Side-chain changes in a minibinder against a bacterial glyoxalase-family protein

The target was a bacterial protein of the glyoxalase/bleomycin resistance protein/dioxygenase superfamily.

Target sequence: MLNKVLLYARDPQQTSAFYQRYFGFAVHADDGDGIIELASAEGGAHLLIHQAAKSVKLGQVGVKLVFDVQDIEAFKLRSAALGLSFGSTHQADGYAFANAKDPDQNPVSISSRAFRTRA

Starting binder sequence: SKELFRRQKALVQQAKELAKSGKFTPRLAALAAEMNKAIVEAENSKKPKKELRKNGKEFVRFLIRELEKQPKTKESEEAIKALKEYLQ

Backbone model:
Amino acid sequence: MLNKVLLYARDPQQTSAFYQRYFGFAVHADDGDGIIELASAEGGAHLLIHQAAKSVKLGQVGVKLVFDVQDIEAFKLRSAALGLSFGSTHQADGYAFANAKDPDQNPVSISSRAFRTRA
Amino acid sequence: SKELFRRQKALVQQAKELAKSGKFTPRLAALAAEMNKAIVEAENSKKPKKELRKNGKEFVRFLIRELEKQPKTKESEEAIKALKEYLQ
């Protein structure tokens, strides 16, 4: 079972605050091992936020964090009110999605694919 | 401040996209255009203006009213809450 995703961050407090503010995470553990653990009351994998070494160039992997969202446009409007702009909404087969970046240039997406109903 | 400008620009951009989708009234497009004009005028003068803050609050109140007319979703309720807190 995939239970954790570890993100390297230039500033762990800033990156932790981003996921708390825009995606509803709360600090689950911050026990002094240099890792902040975030959990969502809505479930899903936990995020681990860890200080990146200075030599690491962030945002370079072909991986995207996808958040299940039913009402994409309302989520984008809430996020804008809080200070995050998503890109344009993309239409796919029976669902929509939109993309943004976290403070370390990691790609994030909101997607309604999980709620898609196929005839 | 620059945080206010950032939030207002983001809101205007999302409102324009909503207007194109046809999910809200045609007046949303007109109001977003007026708000964008106010932002540009404030940036060109290089001074924050009282008009920008007033226009921003009126725009947010309009967005709240339009969301309240739509069928409620978890996301739309959270959007309304965030917009109301913006007014505080």
């Amino acid at each position: 079972m995939l239970n954790k995703v570890l993100l390297y961050a230039r500033d762990p407090q800033q990156t932790s605050a981003f996921y708390q503010r825009y995606f509803g995470f709360a600090v689950h553990a911050d026990d002094g091992d240099g890792i902040i653990e975030l959990a969502s009351a809505e479930g899903g994998a936990h995020l681990l936020i860890h200080q990146a070494a200075k030599s690491v160039k962030l945002g370079q992997v072909g991986v995207k964090l996808v958040f299940d969202v039913q009402d994409i446009e309302a989520f984008k409007l809430r996020s804008a009110a809080l200070g995050l702009s998503f890109g344009s909404t993309h239409q796919a087969d029976g669902y929509a999605f939109a993309n943004a970046k976290d403070p370390d240039q990691n790609p994030v997406s909101i997607s309604s694919r999980a709620f898609r109903t196929r005839a | 401040s620059k945080e206010l400008f950032r939030r207002q620009k983001a809101l205007v951009q999302q409102a324009k996209e909503l207007a194109k989708s046809g999910k809200f009234t045609p007046r949303l497009a007109a109001l977003a255009a007026e708000m964008n004009k106010a932002i540009v005028e404030a940036e060109n003068s290089k001074k924050p203006k009282k008009e920008l803050r007033k226009n921003g609050k009126e725009f947010v109140r309009f967005l709240i009213r339009e969301l309240e007319k739509q069928p409620k979703t978890k996301e739309s309720e959270e959007a309304i809450k965030a917009l109301k807190e913006y007014l505080q």

All structures and binding outcomes described here were computed rather than measured.

The first mutant changed the binder's lysine 23 to arginine, at a loop position that only grazed the target's Glu73. It ranked higher than the starting design and became the current lead. Arg23 formed a salt bridge with the target's Asp71, probably helped by its longer reach, and the binder's Glu78 gained one with the target's Arg78.

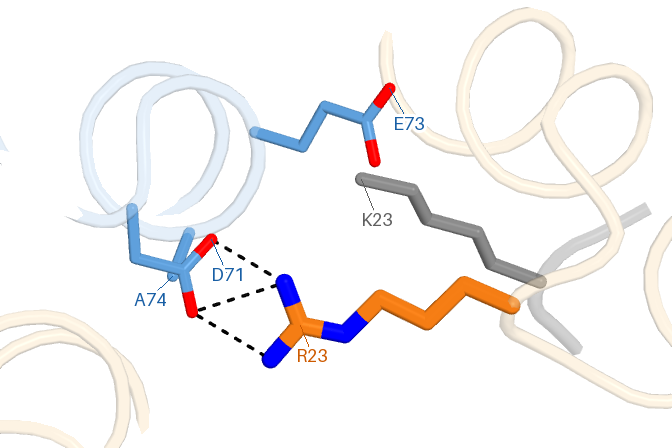
Lysine 23 to arginine near the target's Asp71, Glu73 and Ala74, with the old side chain gray, the new one orange and target residues blue. Only one of the repeated predictions is pictured each time, with dashes for its possible hydrogen bonds; the text goes by what most predictions agree on, which may be fewer bonds.

In helix 1, leucine 18, which rested against the target's Glu73 and Leu77, was changed to lysine. The mutant ranked below the current lead. Lys18 paired with Glu73 and still touched Leu77, but both salt bridges gained with Arg23 disappeared, which may have outweighed the new pairing.

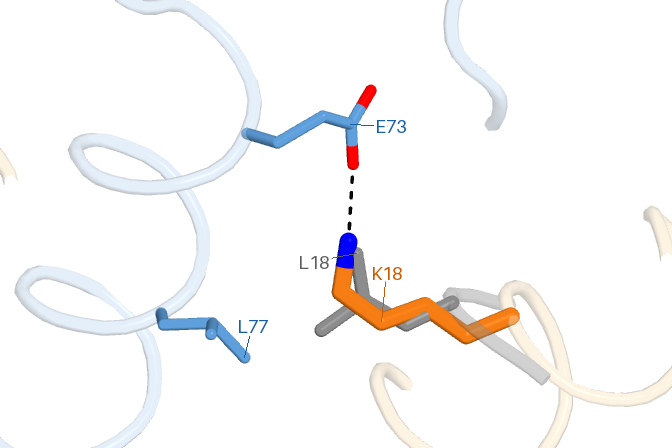
Leucine 18 to lysine by the target's Glu73 and Leu77, with the old binder overlaid on the new pose.

Glutamate 75 in helix 4 was changed to threonine. The glutamate lay against the target's Val69, Gln70, Asp71, Ala74 and Phe75 and hydrogen-bonded to the Gln70 backbone. The modelled interaction got much weaker. Thr75 reached only Ala74 and Phe75, and the binder's Thr73 lost hold of Asp71, suggesting that threonine was too short to anchor this region.

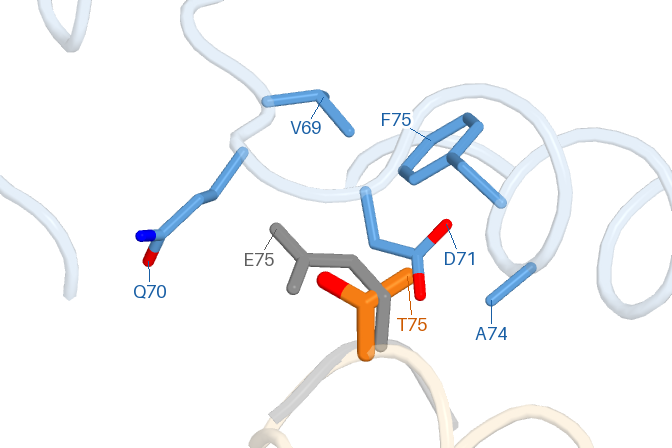
Glutamate 75 to threonine beside the target's Val69, Gln70, Asp71, Ala74 and Phe75.

One mutant combined arginine 6 to histidine, arginine 7 to leucine and glutamate 75 to glutamine. On the target, Arg6 had hydrogen-bonded to the Gly83 backbone, Arg7 had touched Leu82 near the like-charged Arg21, and Glu75 had bonded to Gln70. The combination ranked worse. His6 made no lasting contact and Leu7 only faint ones, while Gln75 kept most of the packing but bonded to the Asp71 backbone instead. Salt bridges to the target's Lys76 and Arg78 also went, and no single change could be blamed.

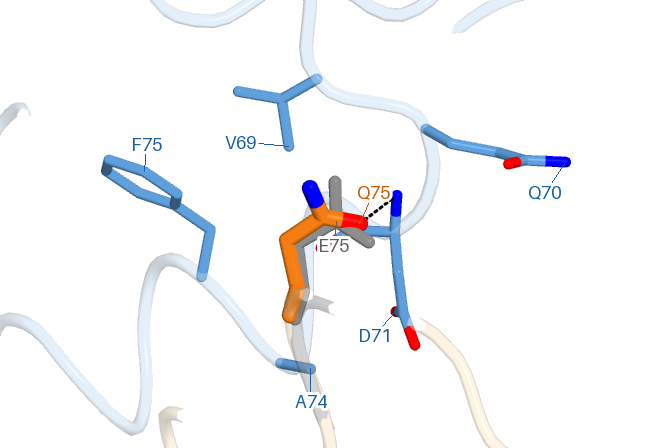
Glutamate 75 to glutamine with the target's Val69, Gln70, Asp71, Ala74 and Phe75.

Leucine 67 to lysine, alanine 82 to glutamine and tyrosine 86 to methionine were tried together. Leu67 had leaned on the target's Leu77, Ala82 had sat against its Arg78 and Leu82, and Tyr86 had brushed its Ala81. This set was computed to be highly unfavorable. No reliable bound arrangement emerged, so a charge beside Leu77 and crowding at binder position 82 remained only possible explanations.

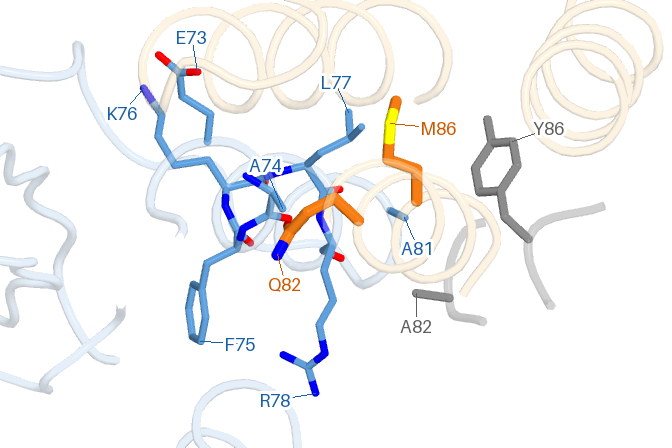
Alanine 82 to glutamine and tyrosine 86 to methionine, overlaid on the earlier design's pose near target residues Glu73 to Arg78 and Ala81.

Next came arginine 7 to tyrosine, leucine 11 to tryptophan and glutamate 78 to glutamine. Arg7 had contacted the target's Leu82, Leu11 had covered its Ala80 and Ala81, and Glu78 had paired with its Arg78. The mutant ranked far lower. Tyr7 hydrogen-bonded to Arg21 and Trp11 to the Ala80 backbone, but Gln78 scarcely reached Arg78, and the binder's Gln14 and Glu17 lost their bonds to the target's Lys76. The new bonds apparently did not repay these losses.

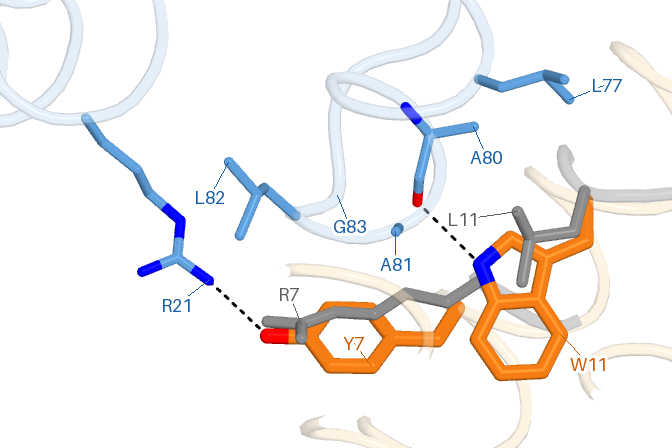
Arginine 7 to tyrosine and leucine 11 to tryptophan near the target's Arg21, Leu77 and Ala80 to Gly83.

Leucine 67, in helix 3 against the target's Leu77, was changed to isoleucine. This was expected to reduce affinity. Ile67 still touched Leu77, and the binder's Leu63 joined it, so the contacts did not explain the result. Isoleucine's branching near the backbone may have suited the helix less well.

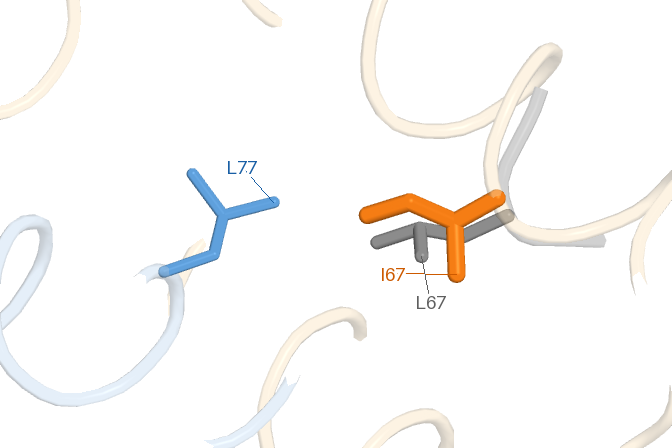
Leucine 67 to isoleucine next to the target's Leu77.

Glutamate 75, with its hydrogen bond to the target's Gln70 backbone, was changed to phenylalanine. The mutant ranked far worse, and its position on the target was uncertain. A bulky ring that cannot make this bond was probably a poor match for the site.

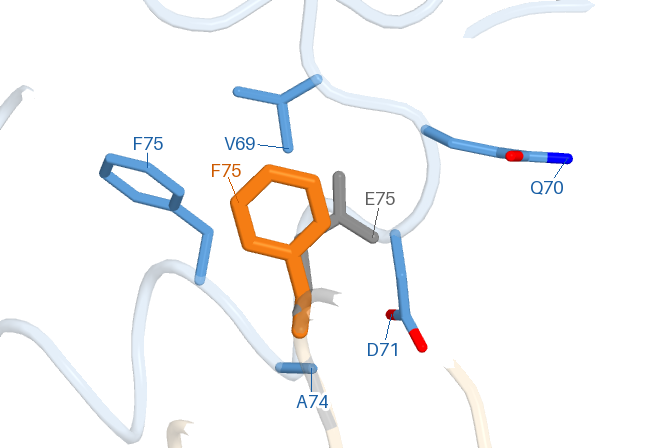
Glutamate 75 to phenylalanine by the target's Val69, Gln70, Asp71, Ala74 and Phe75.

Alanine 10 in helix 1, which touched only the target's Ala80, was changed to leucine. The modelled interaction got stronger, and this mutant became the current lead. Leu10 kept Ala80 and extended to Gly83 and Ser85, likely filling room that these small target residues left open.

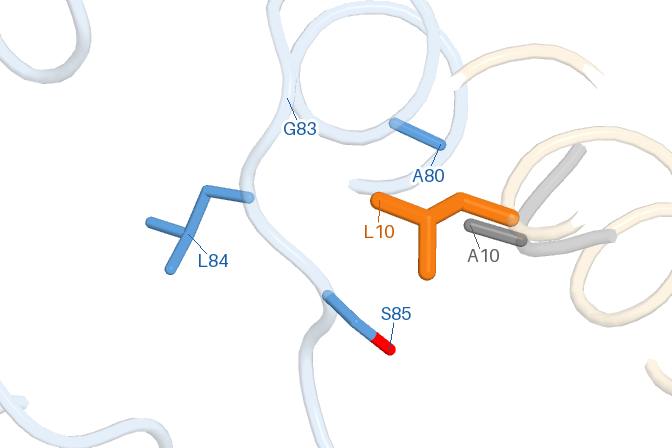
Alanine 10 to leucine with the target's Ala80, Gly83, Leu84 and Ser85.

Another mutant joined glutamate 3 to aspartate, glutamate 17 to aspartate and alanine 82 to asparagine. On the target, Glu3 had skimmed Leu82 and Gly83, Glu17 had bonded to Lys76 and Ser88 near the like-charged Glu73, and Ala82 had met Arg78 and Leu82. It ranked far below the current lead, without a dependable docked structure. A shorter acid might have missed Lys76, and asparagine might have crowded the interface, but neither was tested alone.

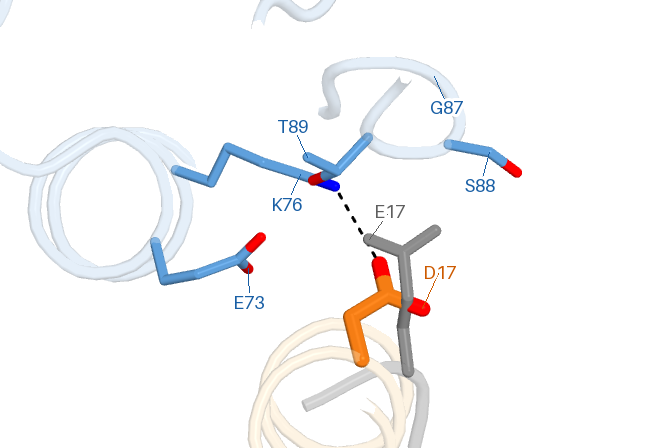
Glutamate 17 to aspartate near the target's Glu73, Lys76, Gly87, Ser88 and Thr89.

Glycine 56 in helix 3, which had no persistent contact with the target, was changed to leucine. The change was computed to be unfavorable. Leu56 did not engage the target either, yet the binder's Arg6, Glu17 and Thr73 each lost an interaction. The added bulk may have shifted the binder's own helices.

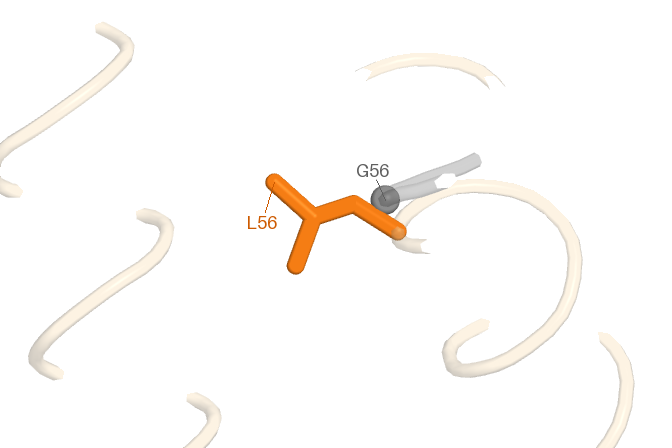
Glycine 56 to leucine, with no target residue near enough to show.

Leucine 52, also in helix 3 and off the interface, was changed to methionine. The ranking was essentially unchanged, and the current lead was kept. Met52 likewise stayed clear of the target, and one similarly sized hydrophobic residue seemed to serve as well as the other.

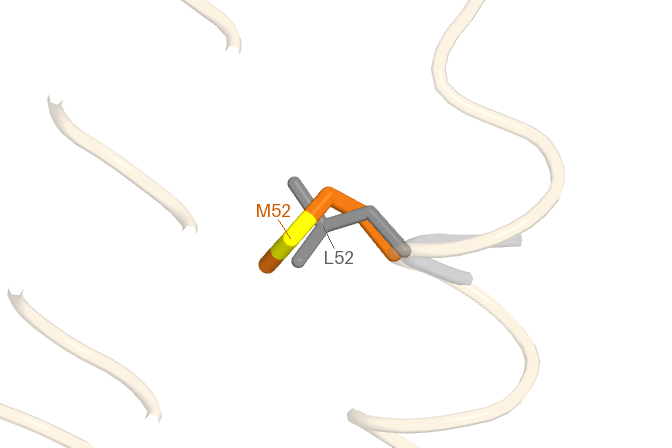
Leucine 52 to methionine, too far from the target for any of its residues to appear.

In helix 4, alanine 79 lay against the target's Arg78 and was changed to glutamate. This was expected to reduce affinity sharply. Although an acid beside an arginine might look attractive, no trustworthy complex was obtained. The position may have been too tight for a long, charged side chain.

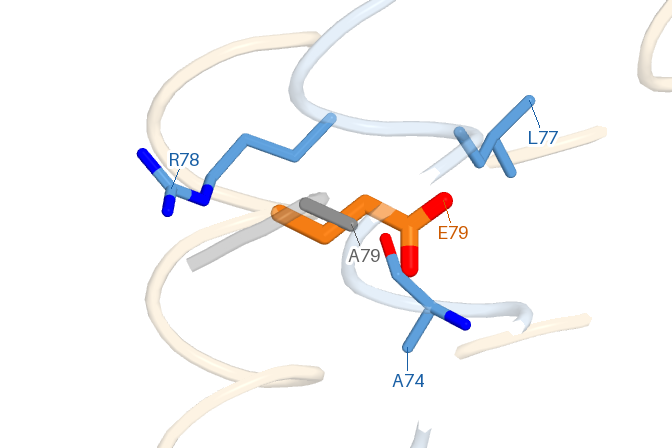
Alanine 79 to glutamate near the target's Ala74, Leu77 and Arg78.

Glutamate 75, then hydrogen-bonded to the backbone of the target's Gln70 and Asp71, was changed to histidine. The mutant ranked lower. His75 retained only Val69 and Phe75 and made neither bond, suggesting that a polar ring could not reproduce glutamate's reach and geometry.

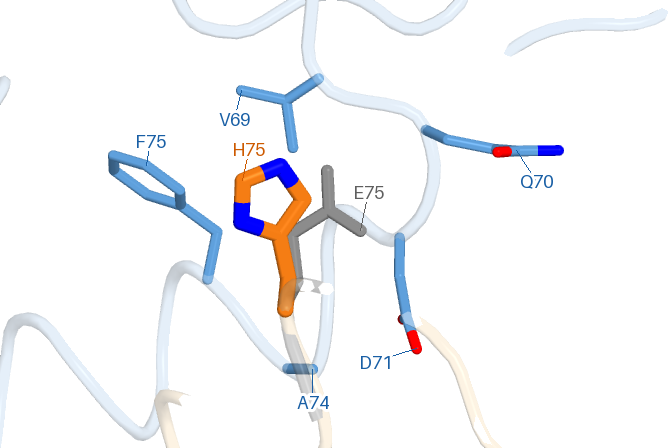
Glutamate 75 to histidine beside the target's Val69, Gln70, Asp71, Ala74 and Phe75.

Arginine 6, which touched the target's Gly83 and bonded to its backbone, was changed to phenylalanine. The mutant ranked about level with the current lead and was not carried forward. Phe6 lay against Gly83 without the bond, while the binder's Arg7 shifted toward Ala81 and Leu10 picked up Leu84. The extra packing may have offset the lost bond.

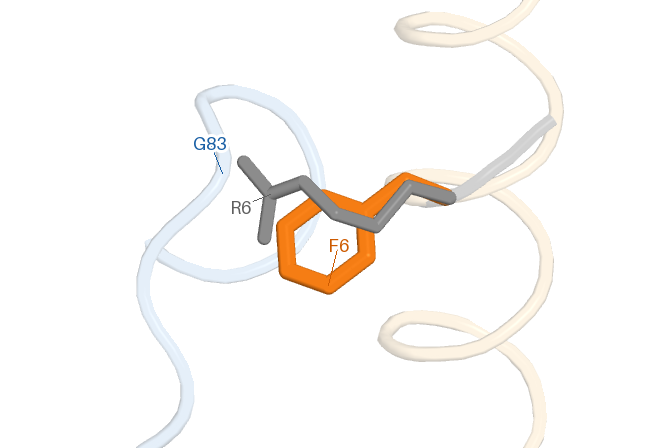
Arginine 6 to phenylalanine at the target's Gly83.

Arginine 23, the salt-bridge partner of the target's Asp71, was changed to serine. The modelled interaction got weaker. Short, uncharged Ser23 made no lasting contact, supporting the idea that the charge pair accounted for arginine's advantage.

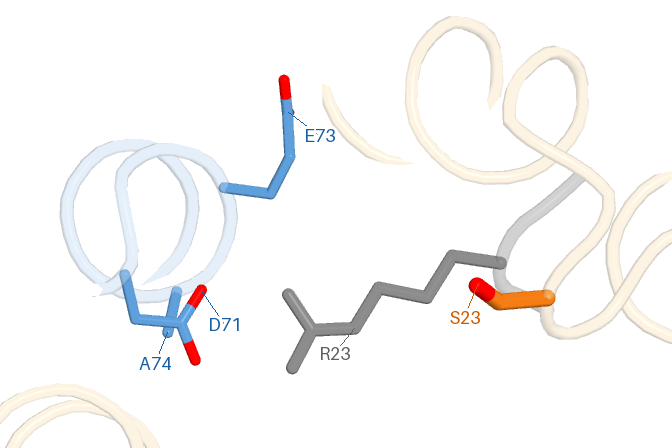
Arginine 23 to serine near the target's Asp71, Glu73 and Ala74.

Arginine 6 to glutamate, glutamine 14 to tyrosine and glutamate 78 to tryptophan were made together. On the target, Arg6 had bonded to Gly83, Gln14 had touched Lys76 and bonded to the Phe86 backbone, and Glu78 had paired with Arg78 near the like-charged Glu42. The mutant ranked worse. Tyr14 kept its bond and added Leu77 and Ala80, but Glu6 lost contact and Trp78 merely lay against Arg78. The missing salt bridge was one plausible cause.

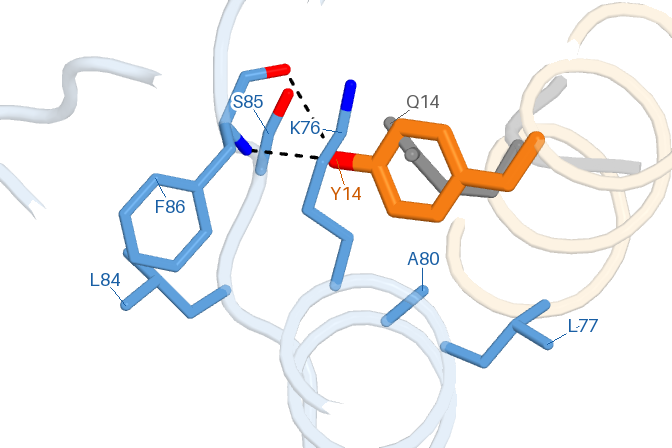
Glutamine 14 to tyrosine with the target's Lys76, Leu77, Ala80 and Leu84 to Phe86.

A further mutant carried leucine 11 to valine, leucine 18 to threonine and methionine 35 to leucine. Leu11 had covered the target's Ala80 and Ala81, Leu18 had met its Glu73 and Leu77, and Met35 in helix 2 had been away from the interface. The set was expected to enhance affinity and became the current lead. Val11 kept both alanines, Thr18 hydrogen-bonded to Glu73, and Leu35 stayed off the target. The binder's Gln14 and Phe24 gained Leu77, although Gln14 lost its bond to Phe86. Smaller side chains may have let helix 1 settle closer, but the credit could not be divided.

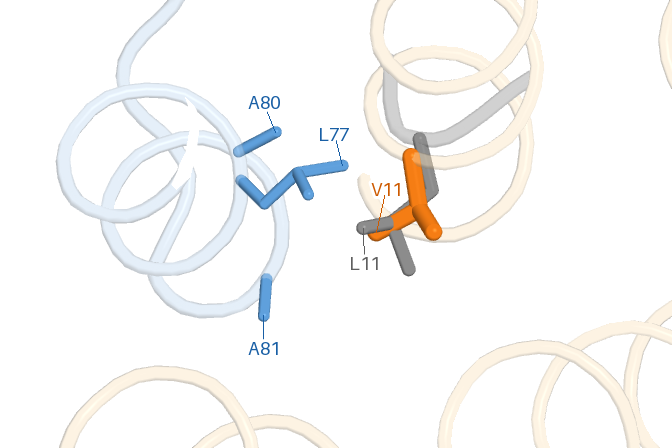
Leucine 11 to valine by the target's Leu77, Ala80 and Ala81.

Glutamate 75, still bonded to the target's Gln70 backbone and packed among its neighbors, was changed to leucine. The mutant ranked far lower and gave no convincing bound structure. As with phenylalanine, hydrophobic bulk apparently could not replace the polar anchor.

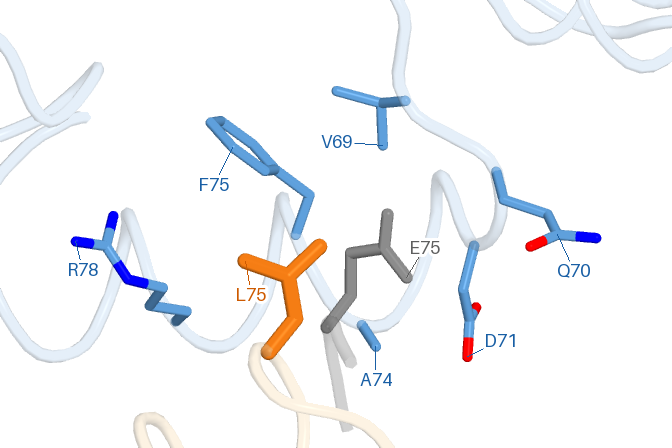
Glutamate 75 to leucine, overlaid on the earlier design's pose near the target's Val69, Gln70, Asp71, Ala74, Phe75 and Arg78.

The best design overall carried Leu10, Val11, Thr18, Arg23 and Leu35. It ranked far higher than the starting design, and its interface was predicted with confidence.

Final binder sequence: SKELFRRQKLVVQQAKETAKSGRFTPRLAALAAELNKAIVEAENSKKPKKELRKNGKEFVRFLIRELEKQPKTKESEEAIKALKEYLQ

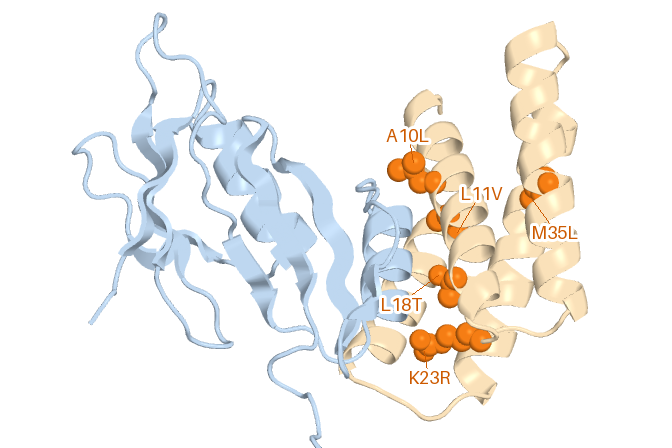
The final complex, with the target pale blue, the binder pale orange and side chains that differ from the start as orange spheres.

The predictions favored a binder that covered the target's helix around Leu77, Ala80 and Ala81 and held the adjoining loop through polar contacts. Binder Glu75 was the clearest requirement, packing into that loop and bonding to the Gln70 backbone. Every replacement ranked lower, although glutamine was tried only alongside other changes. Arginine was preferred at position 23 for the target's Asp71, and the final design also paired Glu78 with the target's Arg78 and Lys74 with its Glu42.

In helix 1, the predictions favored leucine at position 10 to cover the target's Ala80, Gly83 and Ser85 and, as part of a combination, valine at 11 and a small hydrogen-bonding threonine at 18. Position 6 tolerated phenylalanine. Alanine looked safest at binder positions 79 and 82, though the evidence for 82 came only from combined changes. The predictions argued against lysine at 18, isoleucine at 67, bulk at 56, and new contacts gained at the expense of existing salt bridges.